# Side-chain swaps in a minibinder against a Micromonospora SUKH-1 protein

The target was a Micromonospora protein of the SMI1/KNR4 (SUKH-1) family, or possibly one domain of it.

Target sequence: MLDPATVFDESGPFEDRLTDETLRAVEAQLGHRLPAAYVDLARRHNGGAFARAAHPAPRRTSWAKDHVGVYALAAIGRTAEFSLCGPLGSAFWVAEWRYPDIGVYLVDCPSAGHDMIALDYRSPGEPPVVHVDQERDYQITVLAPDFETFVAGLVEQSDYDLDD

Starting binder, 65 residues: REFLRRMAPNQLIVRSALRQVDTEEMSDDDFIALYRSLAAANPKAFTVDPSDDEILEFIYHLLKR

Predicted starting complex, target first:
């Protein structure tokens, strides 16, 4: 469904293509089953910087009145710096940056750690994709009902440049 | 914000380096030197040419200062 050539820029993946062994280890460590669209994408291109650097938001955030910035998707893995279970993985943001423990932090925003995007596992079913805003007391804003919809909703930052 | 967006490609590299040093013992000049050393070693990720003040602002964001 998602095409890595349109999702990611040319800088390349953060980790080797996802294997079943690595997936089982990562999900066991996280305590969550990851969305099928994220897994499928990682089997072909595991993590990387996004080609399109913004996502619409339904309310004001510390970033902007109507969107958030995005930079990169974590690899599903244990070794790359920006992998879900690596040094700057989901647990790092919860433990070191006091982000709420609501699920899995998987998207780095261009704020030097002051907002992040996560899969929200607080309710059963497919986790929605949420923005968590450290600058606004960890305000949580739903961006999309699932990972595939979130990625499909990414837009060029230039769509918003006139608001600067 | 525009500055932070332009710095996004190198943020993970700089954050990783800061985790490996004792930042409490570093001066502003030490931070600038660290940044410039990382930029020289990783020219593809470090395409923005920030001033010393911009480097310090960026690093202090990374350190939650």
């Amino acid at each position: 469904m998602l095409d890595p050539a349109t999702v990611f820029d040319e800088s390349g993946p953060f980790e080797d293509r996802l294997t079943d062994e690595t997936l089982r280890a990562v999900e066991a460590q996280l305590g969550h089953r990851l969305p099928a669209a994220y897994v499928d994408l990682a089997r072909r291109h595991n993590g990387g910087a996004f080609a399109r650097a913004a996502h619409p938001a339904p309310r004001r955030t510390s970033w902007a009145k109507d969107h958030v910035g995005v930079y990169a998707l974590a690899a599903i893995g244990r070794t790359a710096e920006f992998s879900l279970c690596g040094p700057l993985g989901s647990a790092f943001w919860v433990a070191e940056w006091r982000y709420p423990d609501i699920g899995v932090y998987l998207v780095d925003c261009p704020s030097a750690g002051h907002d992040m995007i996560a899969l929200d596992y607080r309710s059963p079913g497919e986790p929605p994709v949420v923005h968590v805003d450290q600058e606004r007391d960890y305000q949580i804003t739903v961006l999309a009902p699932d990972f595939e919809t979130f990625v499909a909703g990414l837009v060029e930052q230039s769509d918003y440049d006139l608001d600067d | 914000r525009e500055f932070l967006r332009r710095m996004a490609p190198n943020q993970l590299i700089v954050r990783s380096a800061l985790r490996q040093v004792d930042t409490e013992e570093m001066s502003d000049d030490d931070f600038i030197a660290l940044y410039r050393s990382l930029a020289a070693a990783n020219p593809k990720a470090f395409t923005v040419d920030p001033s010393d003040d911009e480097i310090l602002e960026f690093i202090y964001h990374l350190l939650k200062r």

The target's site combined aromatic and aliphatic side chains (W63, Y71, F82, L88, F92, W93, W97), a loop from P110 to H114, and scattered acidic residues. The starting binder met it mainly through helix 1, with further contacts near the end of helix 3. All structures and effects on binding were computed predictions, not measurements.

## Trial 1: R19S and H61Y

Under R19S and H61Y, predicted affinity stayed about level with the start. Binder S19 lost arginine's packing against target L88 and F92. Y61 exchanged a backbone hydrogen bond to target H114 for contact with A112 and H114 and a hydrogen bond to E135. Gains and losses may have cancelled, and the starting design remained the current lead.

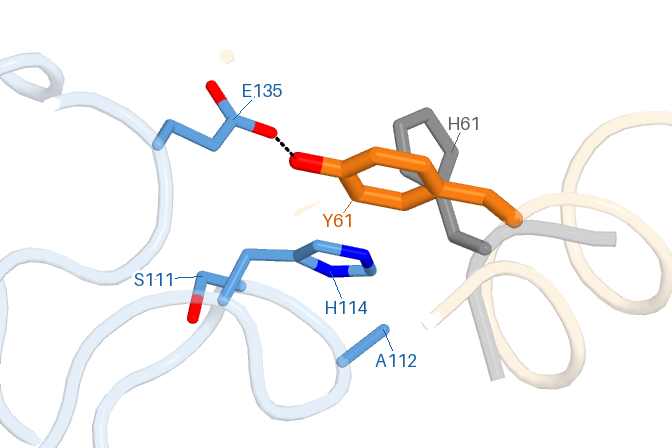
H61Y near target S111, A112, H114 and E135, with the old side chain gray, the new one orange and target residues blue. In every panel, a dashed line is a polar contact in that particular model; the text follows the consensus of the predictions, so the two can differ.

## Trial 2: L62F

Compared with the current lead, L62F produced looser predicted binding. This helix 3 position touched target A112 before and after, while binder L4 lost contact with target S111. The bulkier ring may have nudged the binder along the loop.

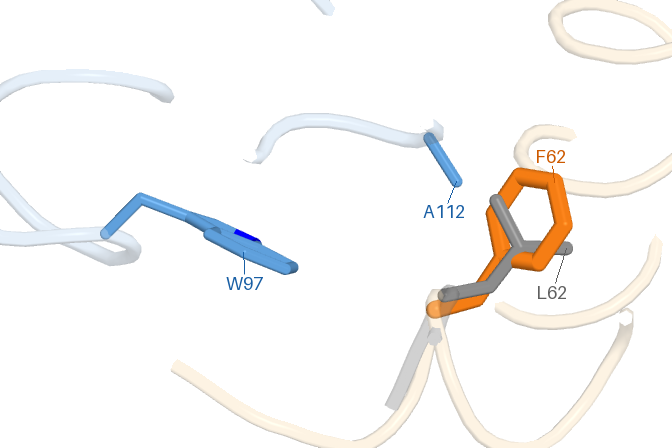
L62F beside target W97 and A112.

## Trial 3: R15P

R15P was likely a large setback. Binder R15 had lain against target L88, F92, W93 and W97 and hydrogen-bonded to the A112 backbone. With proline, the binder could not be placed reliably. Proline lacks arginine's reach and hydrogen-bond donors, and it probably also distorted helix 1.

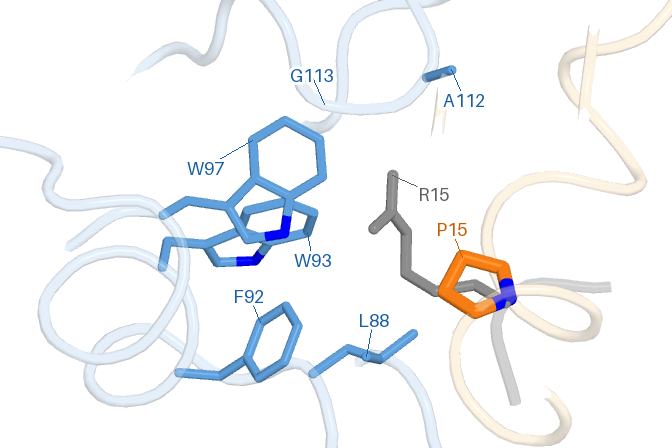
R15P among target L88, F92, W93, W97 and A112.

## Trial 4: Q11I, L12F and R19K

Under Q11I, L12F and R19K, predicted affinity fell steeply, and no dependable pose emerged. Binder Q11 had hydrogen-bonded to target D108 and the backbone of C109 and A112, which an isoleucine side chain cannot do. Binder L12 had touched target F82, and R19 had reached target L88 and F92. Losing the polar bonds was a plausible cause, though no swap was isolated.

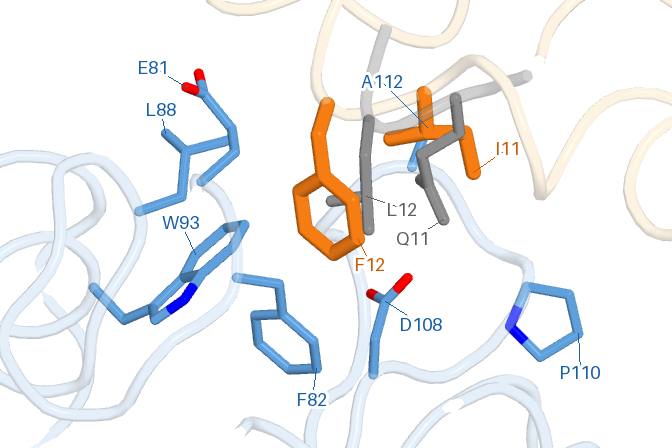
L12F and Q11I near target F82, L88, D108 and A112.

## Trial 5: R1M, R15V and H61F

R1M, R15V and H61F gave looser modelled binding than the current lead. Binder M1 still touched target W63 but lost the hydrogen bond to its backbone. The short V15 reached only target F92. F61 kept the backbone bond to target H114 and added packing there and on S111, apparently too little to offset the missing arginines.

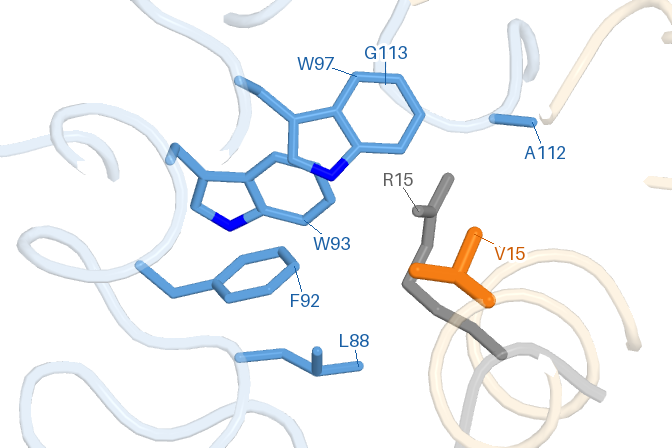
R15V facing target L88, F92, W93 and W97.

## Trial 6: E2Y, A33R and L62I

E2Y, A33R and L62I were likely a setback. Binder positions 2 and 33, in helices 1 and 2, made no lasting target contact in either form, and I62 touched target A112 as leucine had. The contacts did not explain the decline.

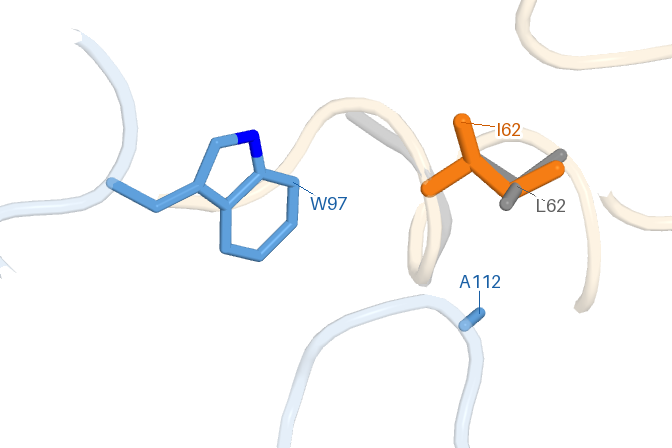
L62I beside target W97 and A112.

## Trial 7: A8Q, R15V and K64V

Under A8Q, R15V and K64V, computed affinity dropped sharply, leaving the binder's placement uncertain. Binder A8 had fitted against target Y71 and P110, where glutamine may have been too large. The valines shortened binder side chains that had both reached target W97. Any of these swaps could have contributed.

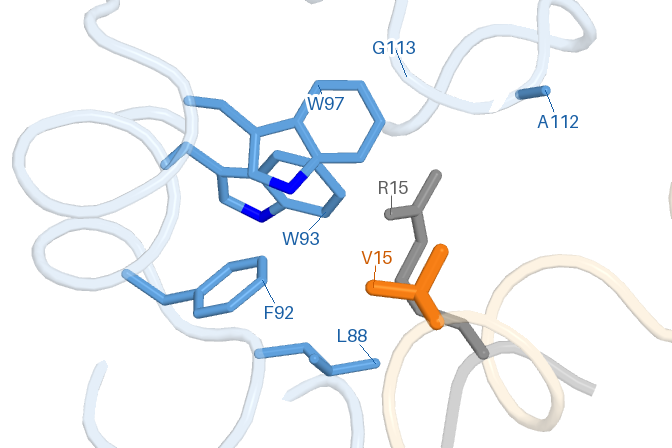
R15V with target F92, W93, W97 and A112.

## Trial 8: R1Y

Relative to the current lead, R1Y produced looser predicted binding, with no trustworthy pose. The binder's N-terminal arginine had rested on target W63 and hydrogen-bonded to its backbone. A rigid, neutral ring presumably could not reproduce that arrangement.

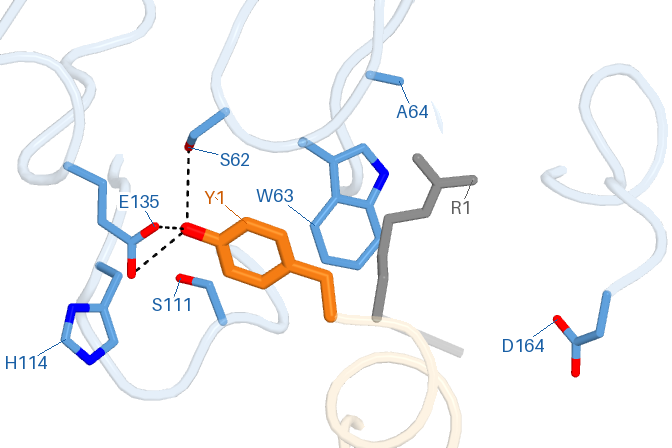
R1Y near target W63, A64 and D164.

## Trial 9: K64R

K64R was likely an improvement. In the binder's C-terminal tail, lysine had leaned on target W97, whereas R64 made a backbone hydrogen bond to target H114. The charge was unchanged and the new bond used the main chain, so arginine may have helped by repositioning the tail. This variant became the current lead.

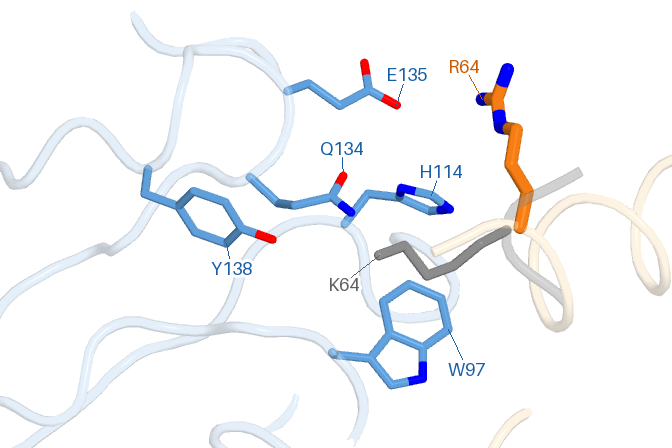
K64R with target W97, H114 and E135.

## Trial 10: L4V, Q11F and L12G

Under L4V, Q11F and L12G, predicted affinity moved far downward, and the complex could not be modelled with confidence. Binder L4 had touched target S111, and L12 had touched target F82 and D108. The swaps shrank both and removed the hydrogen-bonding amide of binder Q11. Glycine may also have loosened helix 1.

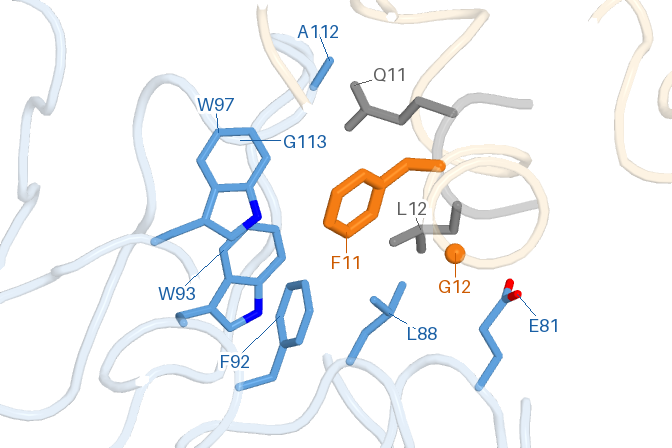
Q11F and L12G near target E81, L88, W93 and A112.

## Trial 11: L12F and H61L

L12F and H61L produced tighter predicted binding than the current lead. Binder F12 kept target F82 and D108 and also reached L88, while L61 preserved the backbone bond to target H114. Elsewhere, binder R5 gained target P110, and Q11 lost its bonds to the target backbone. Broader hydrophobic packing may have helped, but neither swap could be credited alone. Both were carried forward.

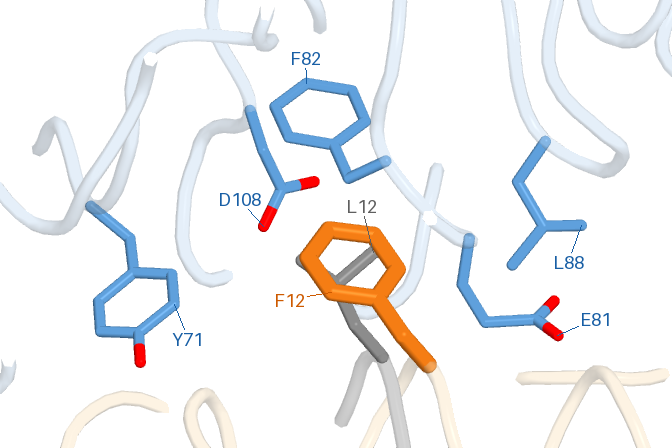
L12F beside target F82, L88 and D108.

## Trial 12: R5M and S16T

R5M and S16T were likely a wash. Binder M5 covered target W63, P110 and Q157 as arginine had, suggesting that length mattered more than charge here. T16 kept a hydroxyl and the hydrogen bond to target E81, and added packing against it. Neither swap was kept.

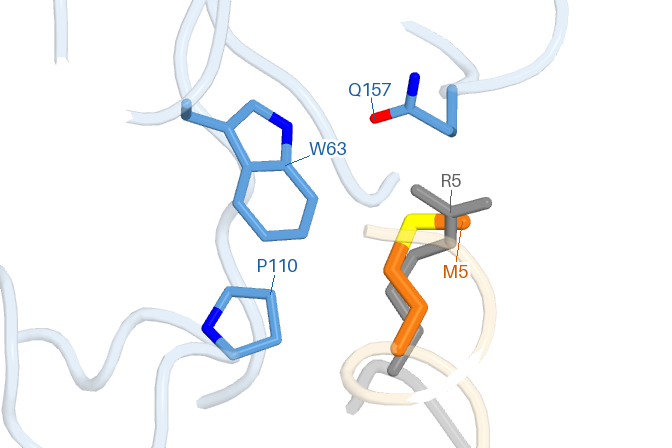
R5M against target W63, P110 and Q157.

## Trial 13: R15E, R64Q and R65L

Under R15E, R64Q and R65L, expected affinity fell a long way. Binder E15 touched target L88 and F92 but lost W93, W97 and the A112 backbone bond. In the current lead, binder R64 and R65 formed salt bridges with target E135 and E96, respectively. Q64 shifted from target H114 and E135 to W97 and the E96 backbone, and L65 made no stable contact. Removing so much positive charge probably suited the acidic site poorly.

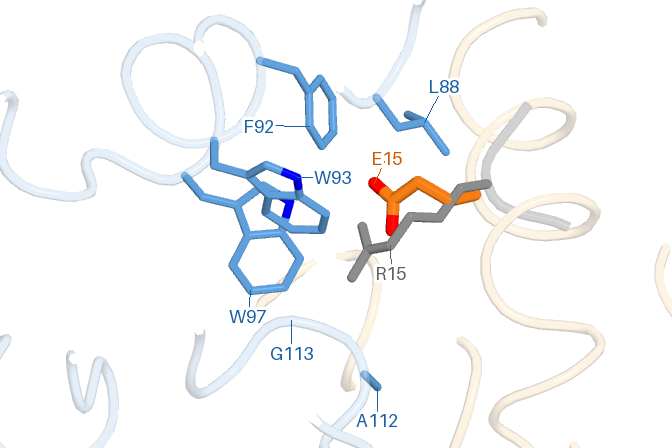
R15E among target L88, F92, W93 and W97.

## Trial 14: A8K, F12P and R15H

A8K, F12P and R15H produced far looser predicted binding than the current lead, without a reliable pose. Lysine may have crowded target Y71 and P110. Proline removed the ring that met target F82 and L88 and could have kinked helix 1, while histidine lacked arginine's reach toward the target's tryptophans. These effects could not be separated.

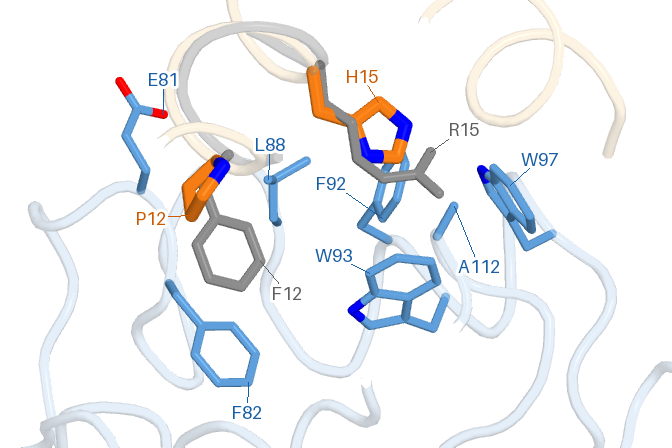
R15H and F12P near target F82, L88, W93 and W97.

## Trial 15: E2D, N10S and E24D

E2D, N10S and E24D were likely an improvement. Binder positions 2 and 10 in helix 1 and 24 in a loop had no persistent target contact before or after. Binder R19 gained packing against target L88, hinting at an indirect effect, but the contacts offered no firm explanation. All three swaps entered the current lead.

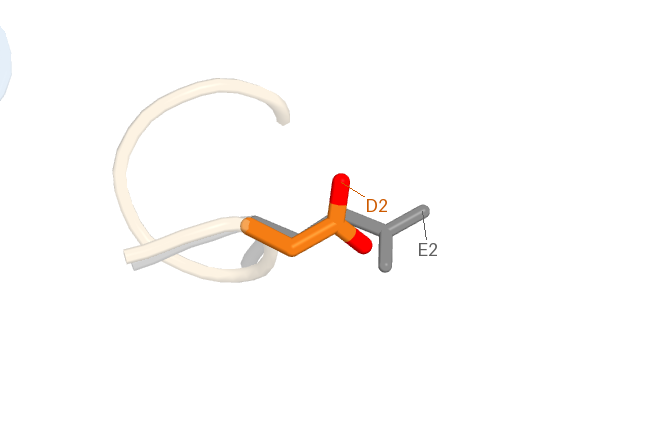
E2D, with no target residue close enough to draw.

## Trial 16: F12L

Under F12L, predicted affinity hardly moved. Binder L12 kept target F82 and D108 but lost L88, while binder Q11 gained hydrogen bonds to the target backbone at C109, S111 and A112. Packing and polar bonds apparently traded evenly, which cautioned against crediting the ring alone for trial 11. The current lead retained F12.

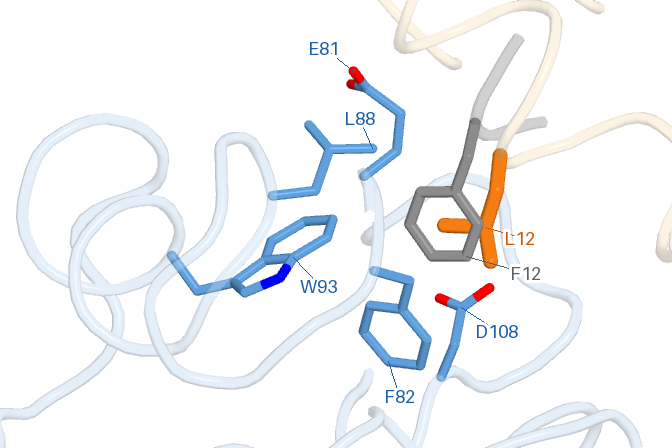
F12L beside target F82, L88 and D108.

## The final design

The best design came from trial 15 and carried E2D, N10S, L12F, E24D, H61L and K64R. It was predicted to bind far better than the start, with a confidently modelled interface.

Final binder: RDFLRRMAPSQFIVRSALRQVDTDEMSDDDFIALYRSLAAANPKAFTVDPSDDEILEFIYLLLRR

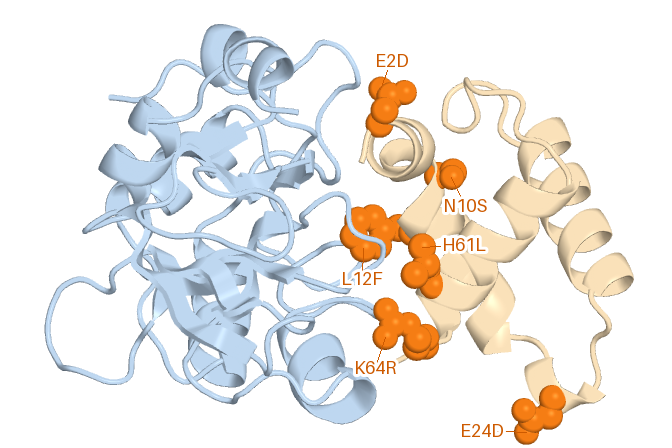
The final complex, with the target pale blue, the binder pale orange and side chains that differ from the start as orange spheres.

## What this target wants from a binder

The predictions favored an intact helix 1 with arginine at binder position 15, long enough to lie against target L88, W93 and W97 while bonding to the A112 backbone. Around it, the best designs kept a small A8 against target Y71 and P110, a polar Q11 for target D108, and leucine or phenylalanine at 12 for target F82. Position 1 preferred arginine to tyrosine at target W63. In paired swaps, position 5 tolerated methionine, 16 threonine and 19 serine.

At the binder's other end, the predictions favored leucine at 62 against target A112 and arginines at 64 and 65 facing target E135 and E96. Position 61 bonded to target H114 through its backbone and accepted leucine.

The swaps to avoid were prolines or glycine in helix 1, replacements for R15, hydrophobic residues at 11, long side chains at 8, phenylalanine at 62 and loss of the tail's positive charge, although most of these were tested only in combination.